# Mutating a minibinder against a Lentzea DUF2218 protein

The target is a DUF2218 domain-containing protein from Lentzea.

Target sequence: MTEFTSVGRSATDRASRYGSQLVKHFTHKDLEGSWEDTRGFVRFSLGLAEFEASSDALVMRVVCSSEEDVARLQDVVERHLVRFGTRDELTVTWS

Starting binder sequence: SKEMEEFKKELKKVFPKLAKGEKVDKKLLRKVLNLAKKVSNSKYFKEQVKNVEKSIKKDKSGGGEFEWDDDTVFFINFLATFFLYPF

This is the structural model for those sequences.
């Protein structure tokens, strides 16, 4: 099985707050996911999104079965984070 | 539903104030909170509504306008993202 991955980072001192909010949003949309302490995940039809909060960043990892699905899942996760973090002017850098 | 459409309408009045960092009318904010309880059975929504209601009570500024705090900003952003910007 071939996995395609990308890691995104968003600088913030409120990473755990944003990470938990992202997971809660998607689980309220009935996707499988959980958040505990500083880590969480959401399972999309596109692939798996994993989250880790540190004191200065939210790190997001997407794992998909194709490059096209990576791009789509990056967009989904990034759009939602940026909307939640409008007043903090959050951005995401993918690699 | 009629309640969902009213909720979205009132939420659209609140969100621009949040986005600009401007104070919002307390009556309008309370209306949005009451409608949020009507459109969802979510435990999270009920808990967040209670938290914002406490924040409104603690905000002793005169003139009937609410000074944003972080918890309220997070919840209103959640509502707007969830209901106004579909997946």
């Amino acid at each position: 099985m071939t996995e395609f991955t990308s890691v995104g980072r968003s600088a913030t001192d409120r990473a755990s707050r944003y990470g938990s909010q992202l997971v809660k949003h998607f689980t309220h949309k009935d996707l499988e996911g959980s958040w505990e302490d500083t880590r969480g995940f959401v399972r999309f039809s596109l692939g798996l999104a994993e989250f880790e909060a540190s004191s200065d960043a939210l790190v997001m990892r997407v794992v998909c079965s194709s490059e096209e699905d990576v791009a789509r899942l990056q967009d989904v996760v990034e759009r939602h984070l940026v909307r939640f973090g409008t007043r903090d002017e959050l951005t995401v850098t993918w690699s | 539903s009629k309640e969902m459409e009213e909720f979205k309408k009132e939420l659209k009045k609140v969100f621009p104030k949040l986005a600009k960092g401007e104070k919002v009318d307390k009556k309008l904010l309370r209306k949005v909170l009451n409608l949020a309880k009507k459109v969802s059975n979510s435990k999270y929504f009920k808990e967040q509504v209670k938290n914002v209601e406490k924040s409104i009570k603690k905000d002793k500024s005169g003139g009937g306008e609410f000074e944003w705090d972080d918890d309220t900003v997070f919840f209103i952003n959640f509502l707007a993202t969830f209901f106004l910007y579909p997946f």

Nothing here was measured: all structures and effects on binding are model predictions.

## Threonine 81 to valine

Set against the starting design, the Val81 variant is predicted to be a stronger binder. Both side chains sit on binder helix 4 against target Arg83 and Phe84, but valine replaces a hydroxyl with a methyl, which probably suits the aromatic neighbour. Binder Phe87 also gains a backbone hydrogen bond to target Arg79. The mutation is kept.

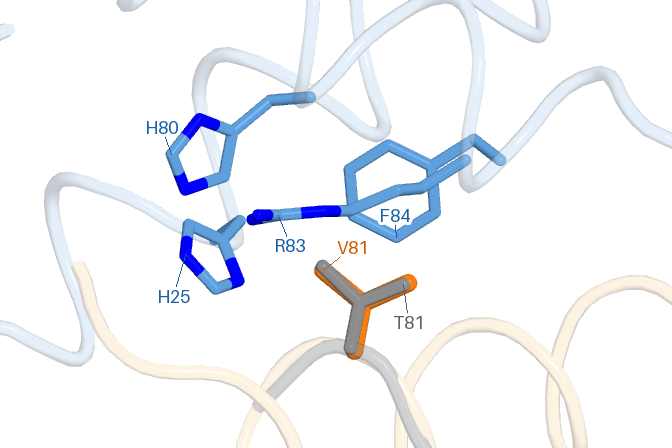
Threonine 81 (gray) to valine (orange), with target His25, His80, Arg83 and Phe84 in blue. These views use one predicted model apiece and draw its polar contacts as dashes; the description keeps to bonds found in a majority of the models.

## Aspartate 70 to tryptophan, phenylalanine 87 to serine

With these mutations, predicted binding is enhanced. On helix 4, Asp70 forms salt bridges with target Arg14 and Arg17, whereas Trp70 lies against target Arg14, Arg87 and Asp88. Its broad ring may suit the flat arginine groups. In the binder's tail, Ser87 keeps the backbone bond but gives up phenylalanine's packing against target Phe26, Leu31, Phe44 and Val76. Both mutations carry forward, their separate effects unknown.

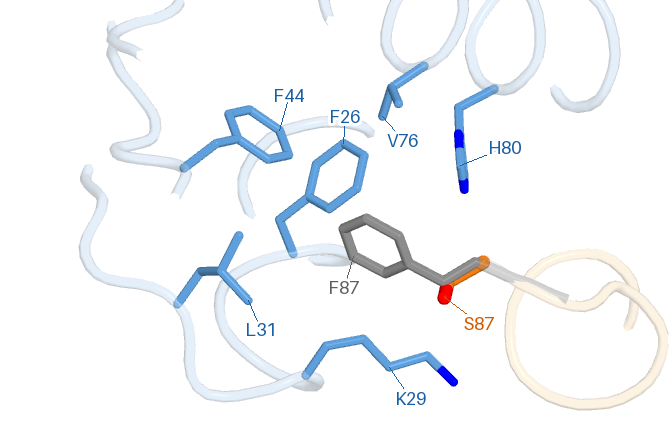
Phenylalanine 87 to serine, with target Phe26, Leu31, Phe44 and Val76.

## Phenylalanine 15 to tyrosine, asparagine 77 to glutamine, phenylalanine 82 to tyrosine

This variant's affinity is estimated to exceed that of the best design so far. Tyr15 on helix 1 adds a hydrogen bond to target Thr86. On helix 4, Gln77 preserves asparagine's packing and hydrogen bonding at target Phe84. Tyr82 still rests against target His25, His28 and Lys29, and now bonds to the His28 backbone. The new hydroxyls plausibly help, though no mutation is isolated. All three are kept.

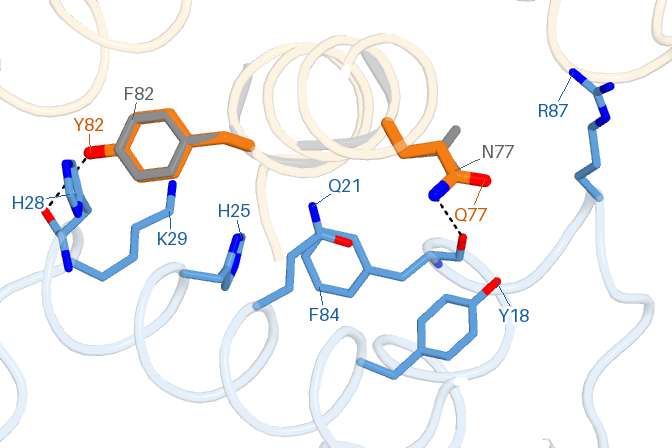
Phenylalanine 82 to tyrosine and asparagine 77 to glutamine, with target His25, His28, Lys29 and Phe84.

## Leucine 18 to alanine, tyrosine 44 to arginine

In the model, this pair seems to hurt binding. Position 18 on helix 1 only grazes target Arg87 with either residue. Tyr44 on helix 3 packs against target Lys24 and His28, which Arg44 scarcely contacts, so lost ring packing is a likely cost. The variant is dropped.

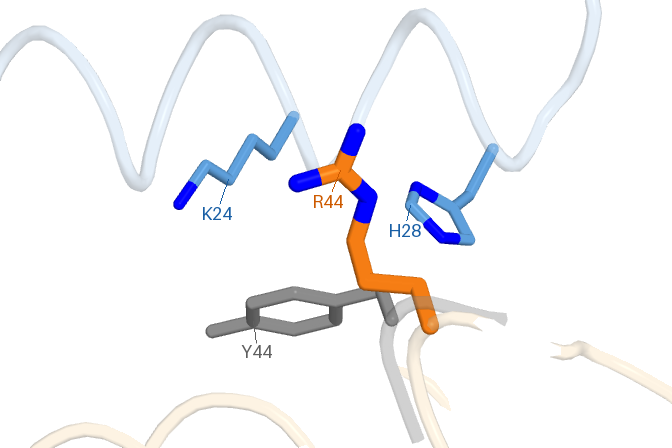
Tyrosine 44 to arginine, with target Lys24 and His28.

## Leucine 18 to alanine, tyrosine 44 to arginine, phenylalanine 45 to methionine

This variant is predicted to be a weaker binder than the best design so far. Here Arg44 packs against target Lys24 and His28 and hydrogen-bonds to the histidine, but its charge lies near the lysine and may be repelled. His28 loses its bond from binder Ser42 and its slight contact with position 45. Although binder Ala19 now meets target Thr86, the variant is set aside.

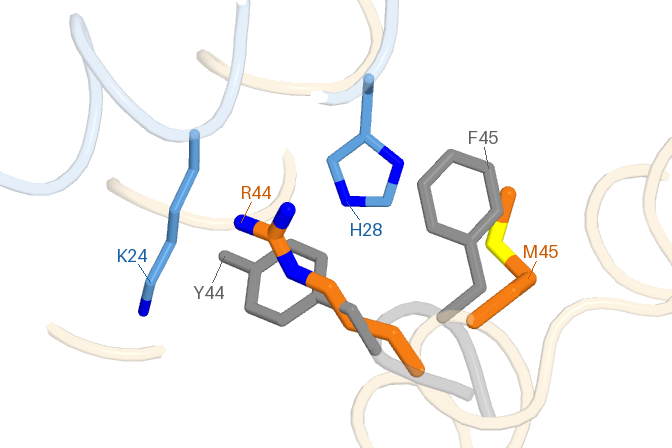
Tyrosine 44 to arginine and phenylalanine 45 to methionine, with target Lys24 and His28.

## Serine 61 to alanine

With Ala61, predicted binding is about the same. Neither residue at this loop position makes steady contact with the target, which fits the neutral result. Ser61 stays.

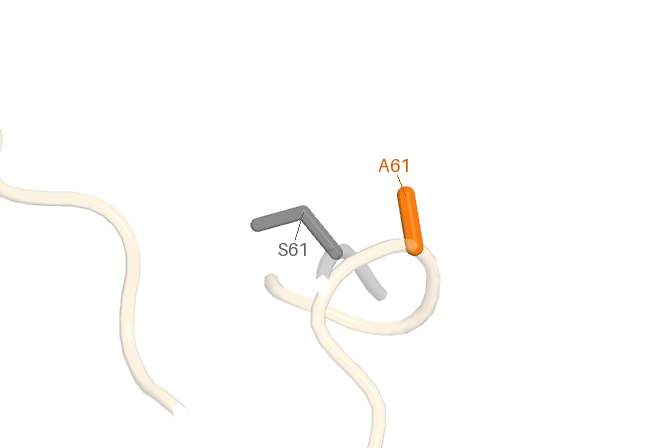
Serine 61 to alanine, with no target residue near enough to draw.

## Tyrosine 44 to arginine, phenylalanine 45 to methionine

Estimated affinity falls far below that of the best design so far. The pair removes two helix 3 rings beside target His28, but the model cannot place the variant reliably, so its new contacts are unknown. Neither mutation is kept.

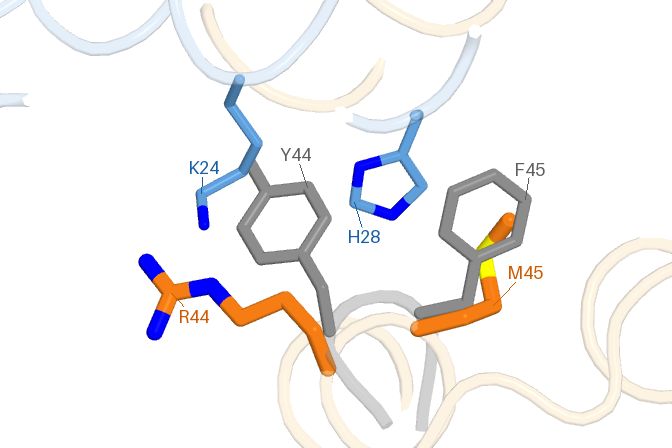
Tyrosine 44 to arginine and phenylalanine 45 to methionine, overlaid on the earlier pose with target Lys24 and His28.

## Serine 42 to threonine, phenylalanine 74 to isoleucine

This pair appears to hurt modelled binding severely. Thr42, in a loop, loses serine's hydrogen bond to target His28. On helix 4, Phe74 spans target Arg14, Arg17, Tyr18 and Gln21, while the shorter, branched Ile74 reaches only Arg17 and Gln21 and loses a backbone bond to the latter. Either mutation could be responsible, and both are discarded.

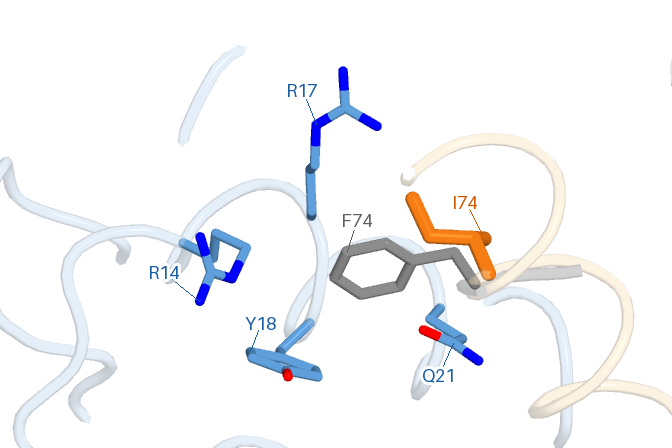
Phenylalanine 74 to isoleucine, with target Arg14, Arg17, Tyr18 and Gln21.

## Tyrosine 44 to arginine

The Arg44 variant is predicted to be a far weaker binder than the best design so far. It has no dependable pose, but a neutral ring probably suits target Lys24 and His28 better than a flexible cation. Tyr44 stays. The Arg44 variants that also carry Ala18 lose less, suggesting that alanine offsets some of the damage.

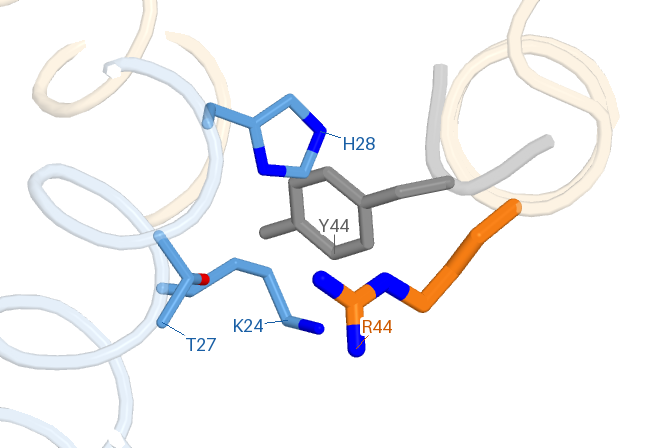
Tyrosine 44 to arginine, overlaid on the earlier pose with target Lys24, Thr27 and His28.

## Leucine 18 to alanine, glutamine 77 to methionine

With this pair, computed binding improves. Met77 gives up glutamine's hydrogen bond to the target Phe84 backbone and only brushes target Arg83, Phe84 and Thr86, which does not explain a gain. Ala18 remains marginal to target Arg87, but neighbouring Ala19 now packs against target Thr86, perhaps because a smaller residue lets helix 1 settle closer. Both mutations carry forward and share the credit.

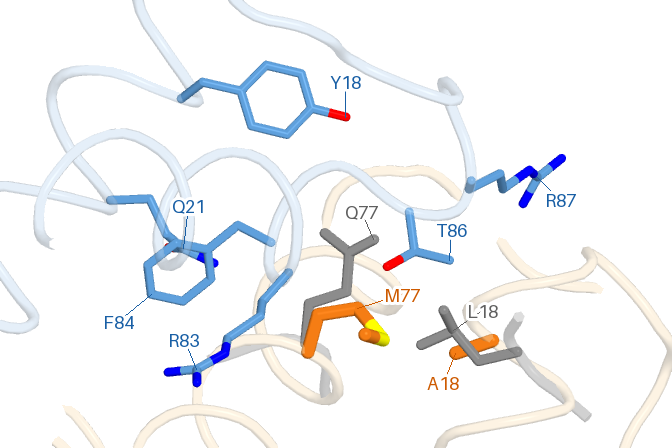
Glutamine 77 to methionine and leucine 18 to alanine, with target Arg83, Phe84, Thr86 and Arg87.

## Alanine 19 to isoleucine, phenylalanine 74 to glutamate, methionine 77 to tryptophan

Affinity is estimated to be much lower than that of the best design so far. No reliable complex emerges. Losing the Phe74 ring or adding bulk near target Phe84 and Thr86 might be the cause. The variant is dropped.

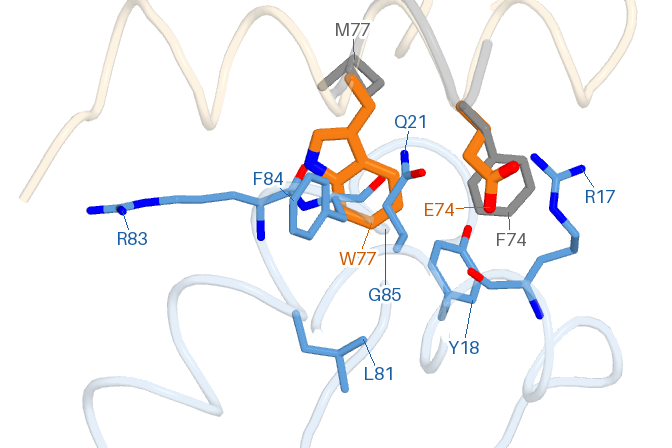
Phenylalanine 74 to glutamate and methionine 77 to tryptophan, overlaid on the earlier pose with target Arg17, Tyr18, Gln21 and Phe84.

## Aspartate 71 to glutamine, methionine 77 to phenylalanine, valine 81 to tyrosine

These helix 4 mutations look very damaging to predicted binding. Gln71 lacks the charge for aspartate's salt bridge to target Arg17, and the new rings may crowd target Arg83 and Phe84, though the pose is too uncertain to tell. None is retained.

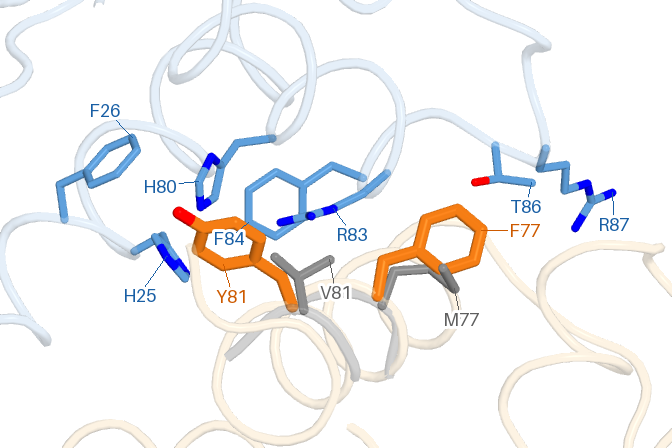
Valine 81 to tyrosine and methionine 77 to phenylalanine, overlaid on the earlier pose with target His25, His80, Arg83 and Phe84.

## Aspartate 71 to glutamate

Against the best design so far, the Glu71 variant is predicted to bind far more weakly. Glutamate keeps the charge and adds one methylene, so the salt bridge to target Arg17 may depend on aspartate's shorter reach. Without a trustworthy pose, this remains conjecture. Asp71 stays.

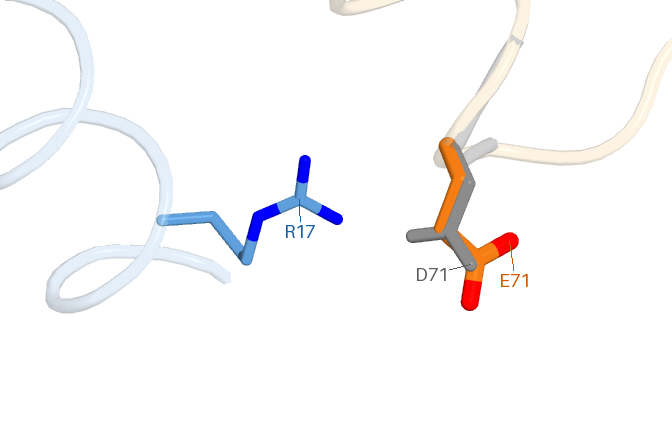
Aspartate 71 to glutamate, overlaid on the earlier pose with target Arg17.

## Phenylalanine 74 to glutamine

With Gln74, modelled binding is sharply diminished. Glutamine keeps the contacts with target Gln21 and hydrogen-bonds to the target Arg17 backbone, but no longer packs against Arg14, Arg17 or Tyr18. The added bond apparently cannot replace the ring's broad surface. Phe74 stays.

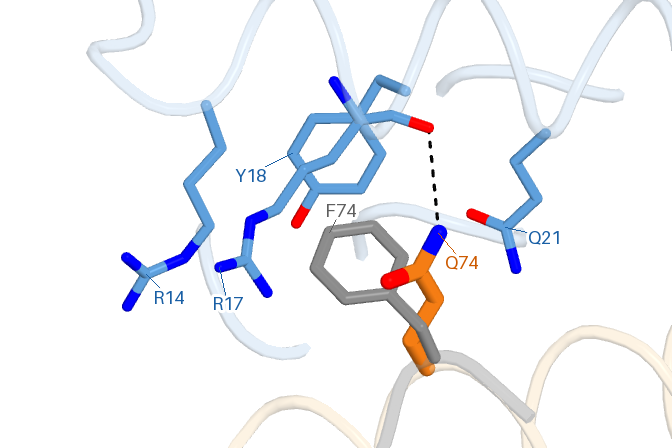
Phenylalanine 74 to glutamine, with target Arg14, Arg17, Tyr18 and Gln21.

## Serine 61 to glutamate, tryptophan 70 to aspartate, phenylalanine 78 to tyrosine

Estimated affinity is far lower than that of the best design so far. Glu61 makes no steady contact, and Asp70 trades tryptophan's packing for salt bridges to target Arg14 and Arg87. Tyr78 on helix 4 keeps phenylalanine's packing against target Gln21, Lys24, His25 and Phe84, adding hydrogen bonds to His28 and the Lys24 backbone.

Elsewhere, binder Phe45 and Val73 gain packing, but Tyr82 leaves target His25 and Pro86 loses its backbone bond to target Arg83. The missing tryptophan or a shifted helix may outweigh the new polar contacts. The variant is discarded.

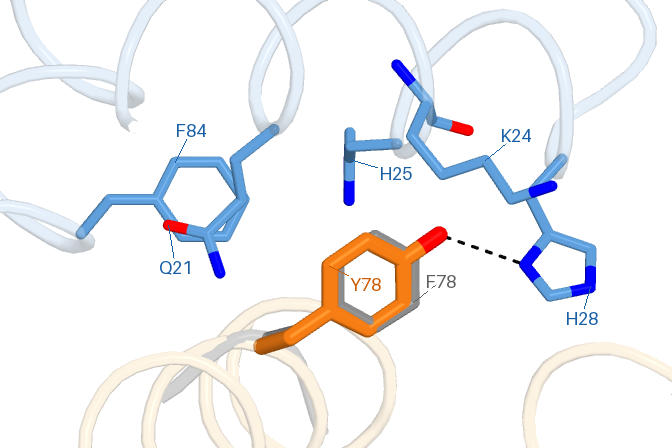
Phenylalanine 78 to tyrosine, with target Gln21, Lys24, His25, His28 and Phe84.

## Phenylalanine 74 to tryptophan, phenylalanine 78 to serine

This pair seems to weaken computed binding greatly. Trp74 retains phenylalanine's contacts and adds a hydrogen bond to target Tyr18, while the small Ser78 only skims target Gln21 and Phe84. Binder Phe45 and Val73 again gain packing, but Tyr44 leaves target His28, and Tyr82 and Pro86 lose hydrogen bonds. The gap at position 78 is the likelier cause, although it is not isolated. Neither mutation is kept.

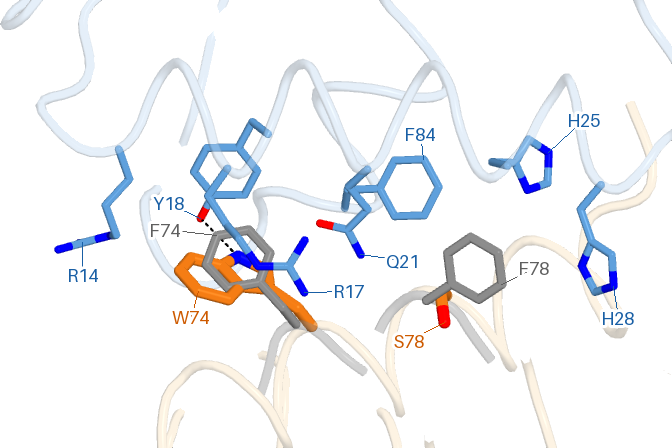
Phenylalanine 74 to tryptophan and phenylalanine 78 to serine, with target Tyr18, Gln21, His25 and Phe84.

## Phenylalanine 74 to glutamate

The Glu74 variant is predicted to be a much weaker binder than the best design so far. It forms salt bridges with target Arg14 and Arg17 and still lies against Arg17 and Gln21, but loses packing against Arg14 and Tyr18. Isoleucine and glutamine also lose that packing, suggesting that aromatic coverage matters more here than complementary charge. Phe74 stays.

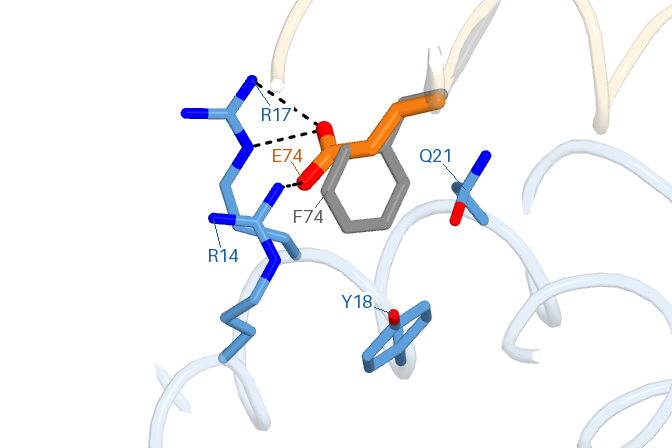
Phenylalanine 74 to glutamate, with target Arg14, Arg17, Tyr18 and Gln21.

## Glutamine 48 to lysine, lysine 57 to glutamate

With these helix 3 mutations, predicted binding drops steeply. Neither original residue steadily touches the target and the variant cannot be placed reliably, so contacts offer no explanation. The pair is dropped.

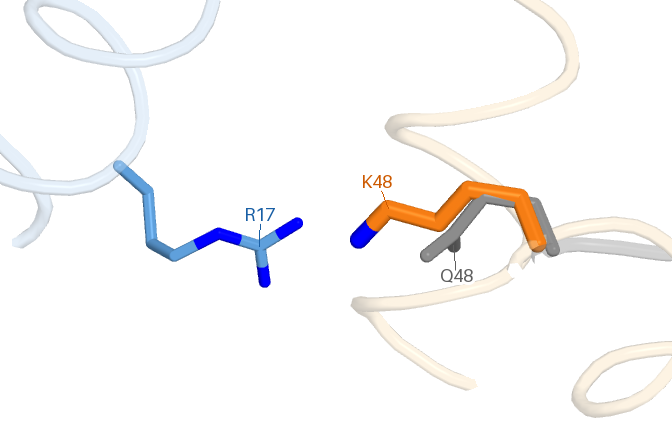
Glutamine 48 to lysine, overlaid on the earlier pose with target Arg17.

## Alanine 19 to leucine, tyrosine 44 to glutamate

Affinity is estimated to lie far below that of the best design so far. The pose is unresolved, but Leu19 may crowd target Thr86, and Glu44 removes the ring from target Lys24 and His28. The two effects cannot be separated, and neither mutation is kept.

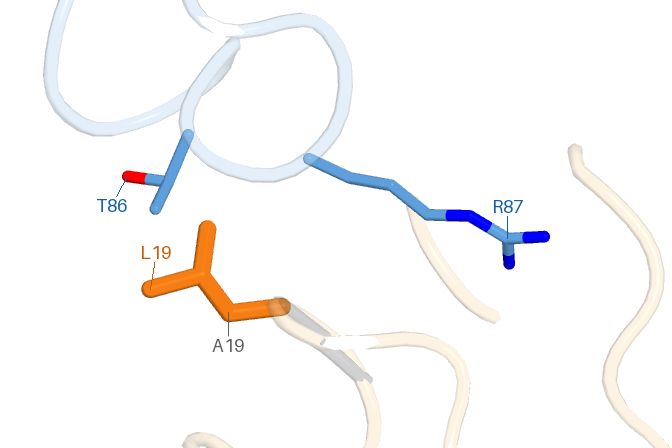
Alanine 19 to leucine, overlaid on the earlier pose with target Thr86 and Arg87.

## The final design and what the target favors

The best design overall carries Tyr15, Ala18, Trp70, Met77, Val81, Tyr82 and Ser87. It is predicted to bind far better than the starting design, with a confidently modelled interface.

Final sequence: SKEMEEFKKELKKVYPKAAKGEKVDKKLLRKVLNLAKKVSNSKYFKEQVKNVEKSIKKDKSGGGEFEWDWDTVFFIMFLAVYFLYPS

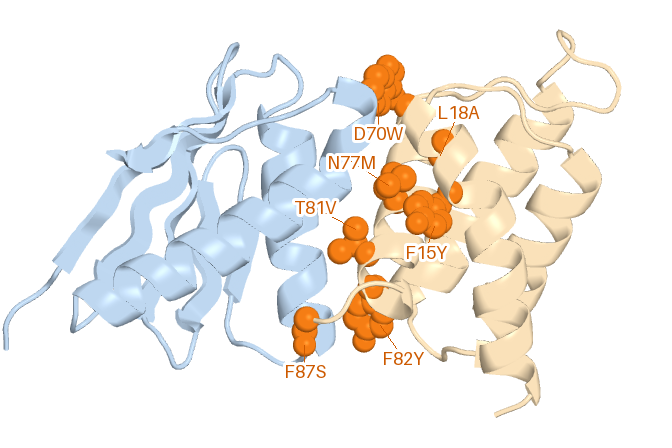
The final complex, with the target in pale blue, the binder in pale orange and side chains that differ from the start as orange spheres.

The predictions favor aromatic side chains laid across this helical site rich in arginine, lysine and histidine. The clearest cases are binder Phe74, against target Arg14, Arg17, Tyr18 and Gln21, and binder Tyr44, against target Lys24 and His28. Binder Trp70, Phe78 and Tyr82 extend that surface, though their support comes only from combined mutations.

Around these rings, the model favors a short acid at binder position 71 to pair with target Arg17, and a compact nonpolar residue at 81 against target Arg83 and Phe84. More tentatively, it favors small residues at binder positions 18 and 19, and a serine at 42 bonded to target His28.

The predictions argue against arginine at 44, a longer acid at 71 and non-aromatic residues at 74. They also caution against trading ring packing for salt bridges or hydrogen bonds merely because the target's surface is positively charged.